# Tuning a two-helix binder against CutA

The surface this minibinder covers lies near the C-terminus of CutA, a divalent-cation tolerance protein from Betaproteobacteria. It consists mainly of an alanine-rich helix and the arginine-rich tail that follows it.

Target sequence: MTTESGAPGAERELPRPQPVGVTPPDGLLLALTTIGSRQEAESTARTLLEERLVACANLLPGCRSLYLWQGALEEADETLVLFKTTRNRYRAFEERLRALHPYELPEIVAVSPDAVLPAYAAWVIGETRRRLAR

Starting binder, 74 residues: SLSKLSPEEKDAFEVELKEAEEELAAGRKHLAEARALNPDEDLSGVYESIDAMLGEFEDDIEEGKEELAKARAQ

Modelled complex:
């Protein structure tokens, strides 16, 4: 039984890169946030990983943030967190991150990569798979 | 168990199953592409590990479909 071929209707062409907002169903998203406390950044990332909302989180300390807030220049030392998730999981991820995030208006920004190593994409999809047991 | 869900909740679970099937198909598509582009034997363990994870996901989906069918037949 070695003659089983790919599933009917499987895409044979490589997907073209898509901008964020028009991400294909099988698209990955790279999402970022900044958190002032490294401990809170780590705790937040661990929770999102445990809930399978992200496959990976990179915590980059030493982020010096400058921004305008209510007419004043603000400065902060923060941890930048880069998450890998999928279009399918993004809304649940964003909602959960907002709930965990210590800021009133958190920076949560996602981009669709133009290209992803296919094995990495498959791994990310697998690690963020929904829990279906009820 | 699913038998305790309302008809609306069973319908919602069916939607979750269909979305999970799309996720599984996407993962398998990417894995097939990886094997085609990088058939290096040194990476075969990585591919097998991902395939196993997707297989477990498939098993979860099939179990969910079976349980939903049982719950709707009652």
């Amino acid at each position: 039984m070695t003659t089983e071929s790919g599933a009917p209707g499987a895409e044979r062409e490589l997907p073209r890169p898509q901008p964020v907002g028009v991400t294909p169903p099988d698209g990955l998203l790279l999402a970022l946030t900044t958190i002032g406390s490294r401990q809170e950044a780590e705790s937040t990332a661990r929770t999102l990983l445990e809930e399978r909302l992200v496959a990976c989180a990179n915590l980059l300390p030493g982020c010096r943030s400058l921004y305008l807030w209510q007419g004043a220049l603000e400065e902060a030392d923060e941890t930048l967190v880069l998450f890998k998730t999928t279009r399918n999981r993004y809304r649940a991820f964003e909602e959960r991150l907002r709930a965990l995030h210590p800021y009133e208006l958190p920076e949560i920004v996602a981009v669709s990569p133009d290209a992803v190593l296919p094995a990495y994409a498959a791994w990310v999809i697998g690690e963020t798979r929904r829990r279906l047991a009820r | 168990s699913l038998s305790k869900l309302s008809p609306e909740e069973k319908d919602a679970f069916e939607v979750e199953l269909k979305e999970a099937e799309e996720e599984l198909a996407a993962g398998r598509k990417h894995l097939a592409e990886a094997r085609a582009l990088n058939p290096d034997e040194d990476l075969s363990g990585v591919y097998e590990s991902i395939d196993a994870m997707l297989g477990e996901f498939e098993d979860d989906i099939e179990e969910g479909k079976e349980e939903l069918a049982k719950a709707r037949a009652q």

Nothing here is measured: the structures are computed, and each outcome reflects how a prediction model rates the interface. A script chooses the mutations and applies them to the running best, initially the starting binder. Residues belong to the binder unless marked as the target's.

## Trial 1: E19D, E23Y, H30A, I61A

On helix 1, E19 and E23 form salt bridges with target R130, and H30 rests on target A121 and A122. On helix 2, I61 meets target L132. With all four mutated, the binder is predicted to underperform the running best. The model cannot place it reliably, so any explanation is a guess, though both alanines remove packing surface.

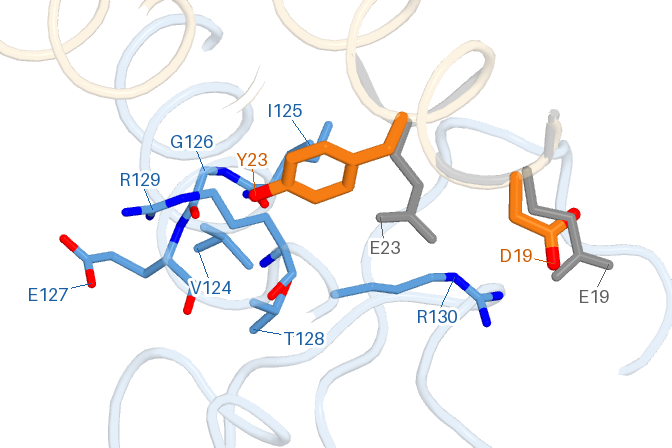
E23Y and E19D near target R130, overlaid on the earlier pose, with old side chains gray, new ones orange and target residues blue. Throughout, dashed lines are the polar contacts of just the one model drawn; a bond that most other predictions lack is treated as absent in the text.

## Trial 2: L17W, E23A, M53F

L17 grazes target L132, E23 lies against target N88 and R130, and M53 on helix 2 covers target G126, E127 and R129. Predicted binding after these mutations is sharply reduced. No trustworthy pose emerges. Losing the E23 charge may hurt, as may forcing in bulky rings.

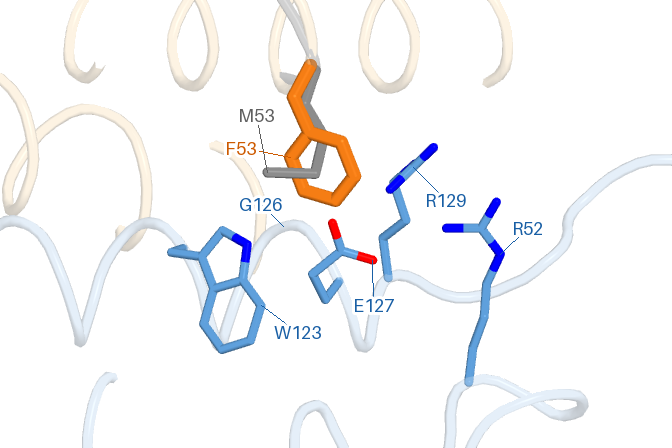
M53F beside target G126, E127 and R129, overlaid on the earlier pose.

## Trial 3: E23R, L31K, L37F, M53A

E23 pairs with target R130, and M53 covers the end of the target helix. L31 and L37 only brush target A122 and P118, respectively. The computed outcome of changing them is a steep decline. The placement is again uncertain, but R23 would plausibly be repelled by the arginine that glutamate attracts.

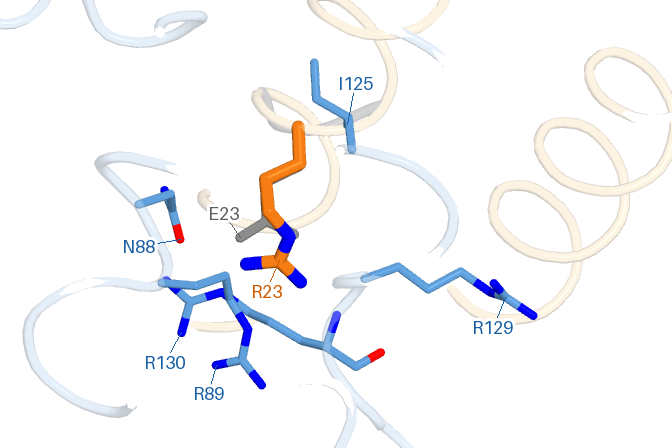
E23R near target N88 and R130, overlaid on the earlier pose.

## Trial 4: F13S, E16K, K29R, E33P

Along helix 1, F13 lies on target L132 and R134, E16 pairs with target R134, K29 pairs with target D26, and E33 touches target P118. Once these mutations are made, the binder is expected to grip far more loosely than the running best. No dependable pose is available. The lost ring, the reversed charge and a helix-breaking proline are all suspects.

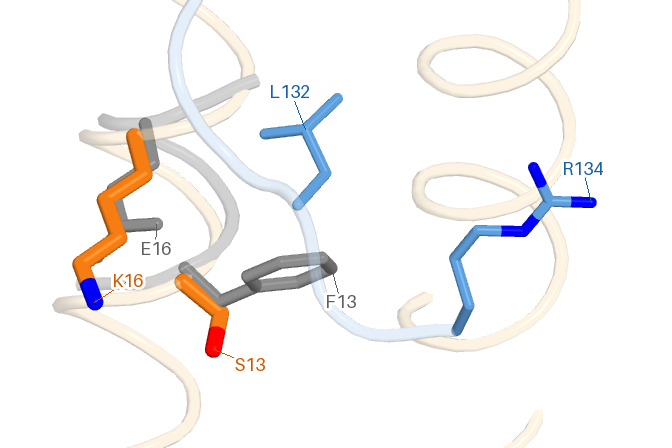
E16K and F13S with target L132 and R134.

## Trial 5: H30Y

H30 sits over target A121 and A122. In terms of predicted binding, H30Y is an improvement over the running best, and it is carried forward. Y30 keeps both contacts and extends to target P118 and I125. Alanines leave room on a helix surface, and the larger ring probably fills it while reaching the nonpolar side chains on either side. As a lone mutation, it earns the credit.

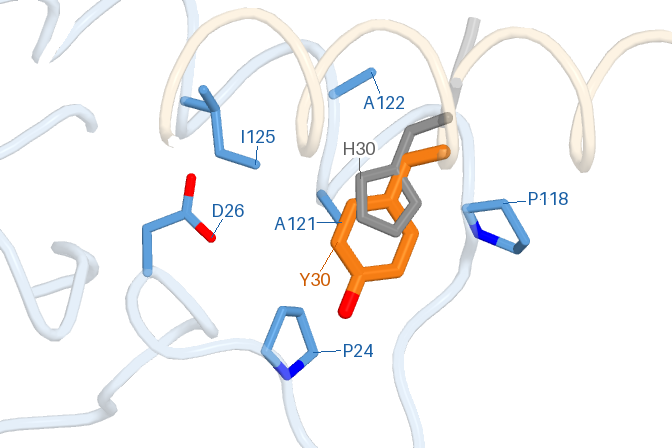
H30Y among target P118, A121, A122 and I125.

## Trial 6: F13V, A26V, E56F, E63Y

F13 now contacts target L132 and A133, and A26 skims target D26 and I125. On helix 2, E56 and E63 form salt bridges with target R129 and R134, respectively. Set against the running best, this variant is a much weaker binder in the prediction.

V26 settles against target D26 and I125, and Y63 against target A133 and R134. However, V13 has no lasting contact and F56 hardly reaches the target. Both salt bridges disappear, as does the one from E23 to target R130. These losses probably outweigh the added packing.

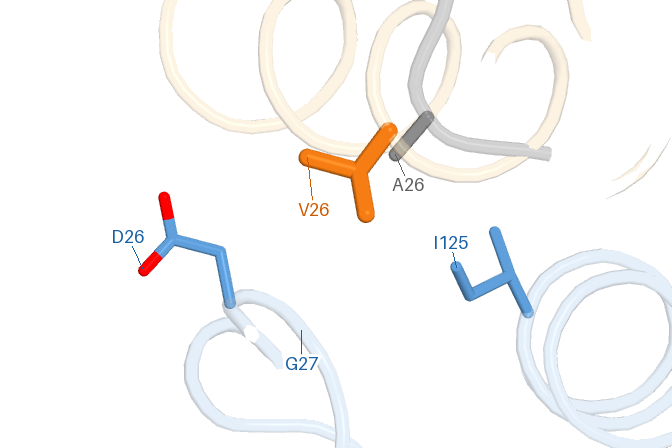
A26V beside target D26 and I125.

## Trial 7: E19L, A26V, M53N, F57W

E19 pairs with target R130, A26 skims target D26 and I125, M53 covers target G126, E127 and R129, and F57 leans on target R129. When assessed, the variant is predicted to outperform the running best, and all four mutations are kept.

L19 packs against target R130, while E16 takes up a salt bridge to it. V26 and W57 both reach target I125, with W57 still on target R129. N53 hydrogen-bonds to target E127 and the backbone of target G126, and E67 gains a salt bridge to target R134. An amide suits a helix end, where backbone groups lack partners, but no mutation can be credited alone. A26V also appears in trial 6, a reminder that a group's outcome says little about each member.

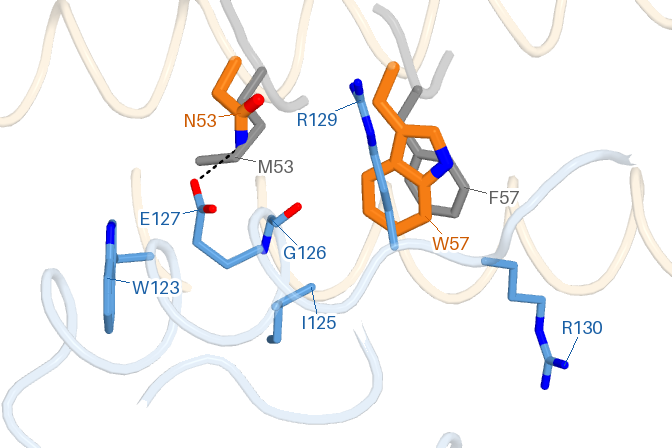
M53N and F57W near target I125, G126, E127 and R129.

## Trial 8: L19A, E23K, Y30Q, E56D

L19 and E23 both contact target R130, Y30 spans the target helix, and E56 only grazes target R129. After these mutations, modelled binding falls steeply. The model finds no convincing pose. Likely causes include the missing tyrosine ring and another positive charge facing target R130.

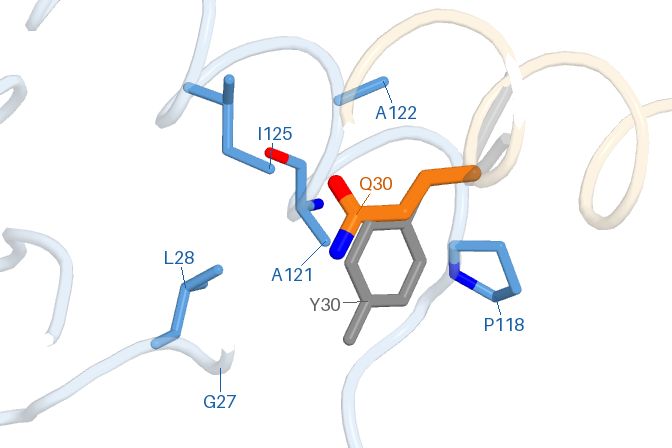
Y30Q near target P118, A121, A122 and I125, overlaid on the earlier pose.

## Trial 9: V26M, L31F, D60E

V26 touches target I125, L31 brushes target A122, and D60 holds target R134 through a salt bridge and a backbone hydrogen bond. The predicted result of these changes is a decline. M26 adds contact with target D26, and F31 remains marginal. E60 keeps the hydrogen bond but loses the salt bridge, suggesting that side-chain length matters here as well as charge.

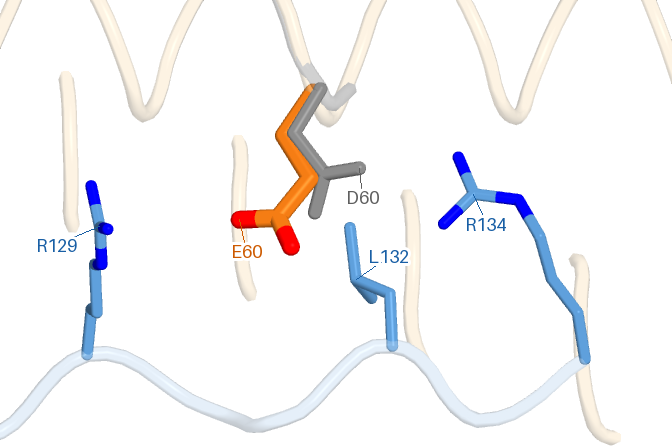
D60E near target R134, with the old binder overlaid on the new pose.

## Trial 10: L5W, E22Q, N38Y

L5 in the N-terminal loop, E22 on helix 1 and N38 between the helices all lack steady target contact. Once they are mutated, the binder is expected to grip more tightly than the running best, and the set is carried forward.

W5 lies against target R134 and Y38 against target L117, while Q22 stays clear. W57 gains contact with target G126, and E63 pairs with target R134, although D60 loses its backbone hydrogen bond. The new rings probably help by extending the interface at both ends, but neither is tested alone.

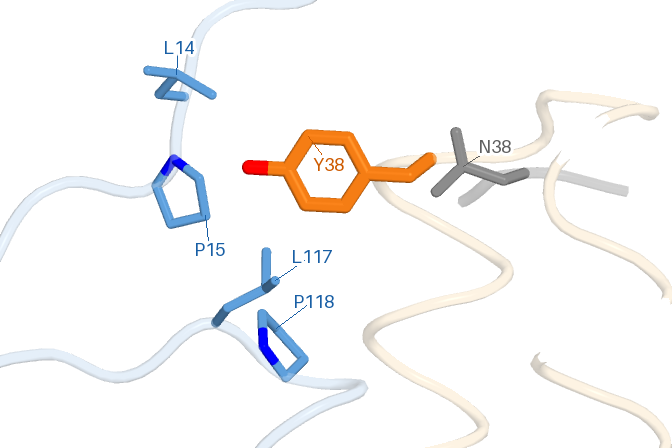
N38Y near target L117 and P118.

## Trial 11: K18Q, S44E, K70E

K18 on helix 1 and S44 and K70 on helix 2 make no lasting contact with the target. For predicted binding, this set is neither a gain nor a loss, and it is not kept. The replacements also stay clear, though N53 adds a backbone hydrogen bond with target R129. Extra negative charge seems to offer little without a partner.

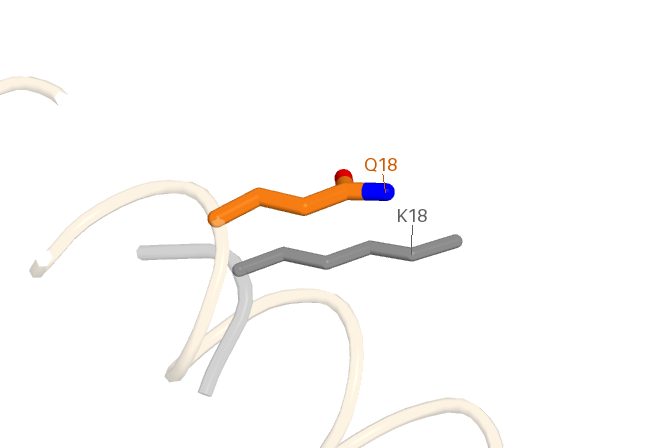
K18Q, with no target residue close enough to draw.

## Trial 12: E9Q

E9, early in helix 1, lies outside the interface. The E9Q variant is computed to bind about as well as the running best, which stays in place. Q9 likewise has no steady contact, which probably explains the indifference.

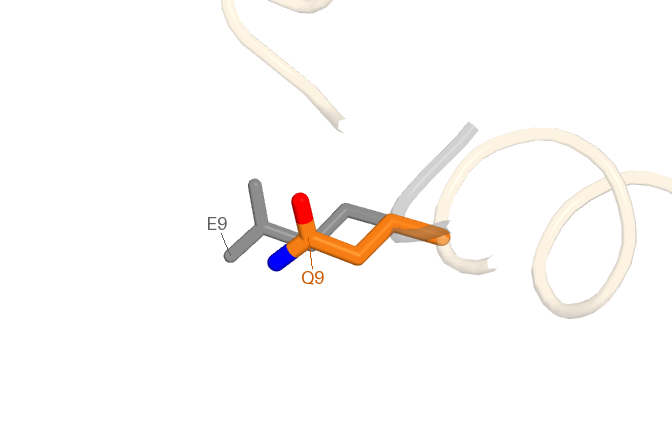
E9Q, with no target residue near enough to show.

## Trial 13: F13K

F13 rests on target L132 and R134. On assessment, F13K is predicted to underperform the running best. K13 hydrogen-bonds to the backbone of target A133 but gives up the ring's packing. L2 and W5 also lose target R134, and E16 loses its salt bridge to target R130. This single mutation suggests that phenylalanine supports neighboring contacts around the tail.

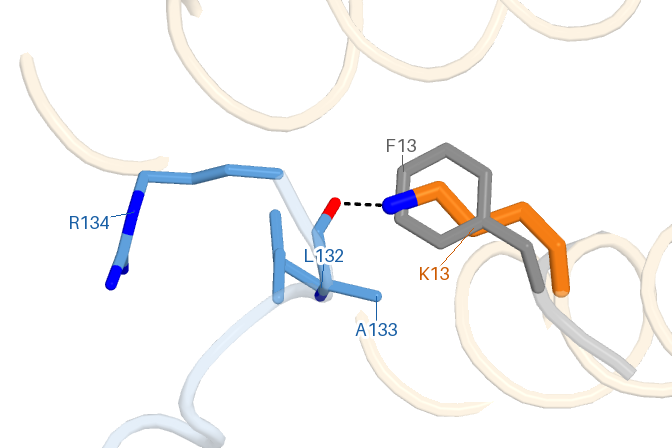
F13K with target L132, A133 and R134.

## Trial 14: E23A, Y30A, L37K

E23 contacts target N88 and R130, Y30 stretches from target P118 to I125, and L37 brushes target P118. Predicted binding after these mutations is reduced. A23 retains only target N88, A30 retains only target A121 and A122, and K37 has no steady contact. Position 30 thus loses the reach gained in trial 5, which probably contributes along with the missing salt bridge.

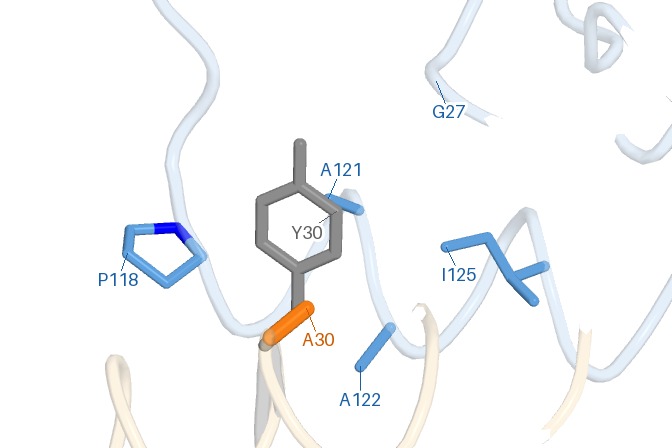
Y30A near target P118, A121, A122 and I125.

## Trial 15: E58D

E58 on helix 2 has no stable contact with the target. Shortening it brings essentially no change in the computed outcome, and it is not adopted. D58 also stays clear. W57 loses its contact with target G126, apparently at little cost.

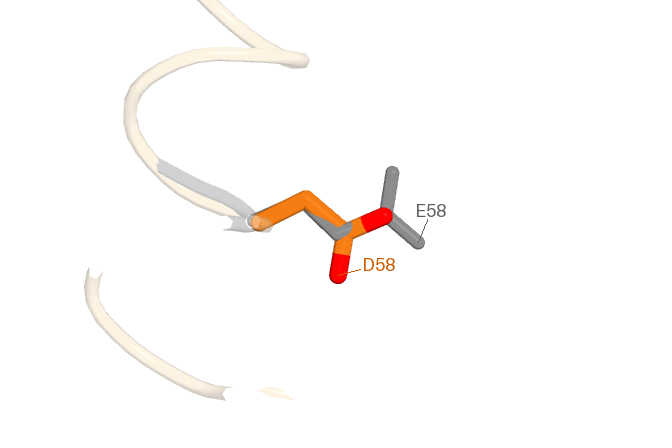
E58D, with the old binder overlaid on the new pose and no target residue close enough to draw.

## Trial 16: F13W, E23G, A36L

F13 lies on target L132 and R134, E23 on target N88 and R130, and A36 is off the interface. With these mutations, the binder is expected to grip more loosely than the running best.

The pose shifts. W13 meets target L132 and A133, G23 keeps only faint contacts, and L36 stays clear. E56 and D60 gain salt bridges to target R129, but L2 and W5 leave target R134 and L19 leaves target R130. The larger ring or the flexible, uncharged glycine could be responsible.

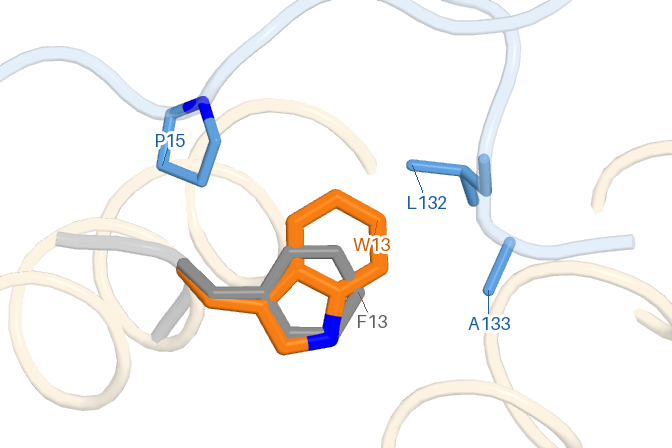
F13W near target L132 and A133, with the old binder overlaid on the new pose.

## The resulting design

The overall best comes from trial 10 and carries L5W, E19L, E22Q, A26V, H30Y, N38Y, M53N and F57W. It is predicted to bind far better than the starting binder, with a confidently modelled interface.

Final sequence: SLSKWSPEEKDAFEVELKLAEQELAVGRKYLAEARALYPDEDLSGVYESIDANLGEWEDDIEEGKEELAKARAQ

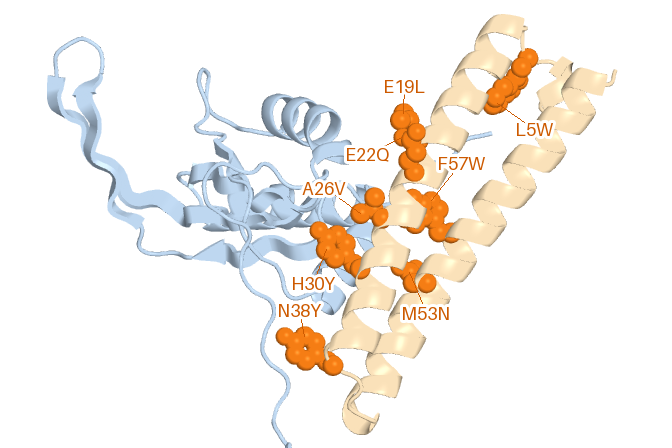
The final complex, with the target pale blue, the binder pale orange and the side chains that differ from the start as orange spheres.

## What this target wants

On the target helix, the predictions favor broad nonpolar coverage. Y30 has the clearest support, with A34 and I50 packing nearby. V26 and W57 on target I125, an amide at 53 by the helix end, and aromatic rings at 5 and 38 are favored as members of groups.

Along the target tail, the predictions favor packing combined with well-placed acids. F13, L17 and I61 meet target L132. E16 and E23 pair with target R130, with L19 packed alongside, while D60, E63 and E67 pair with target R134.

The predictions argue against lysine at 13, shrinking Y30, and placing positive charges opposite the target's arginines. Every variant that replaces F13 or E23 fares worse, though E23 is never changed alone. Polar substitutions away from the interface make little predicted difference.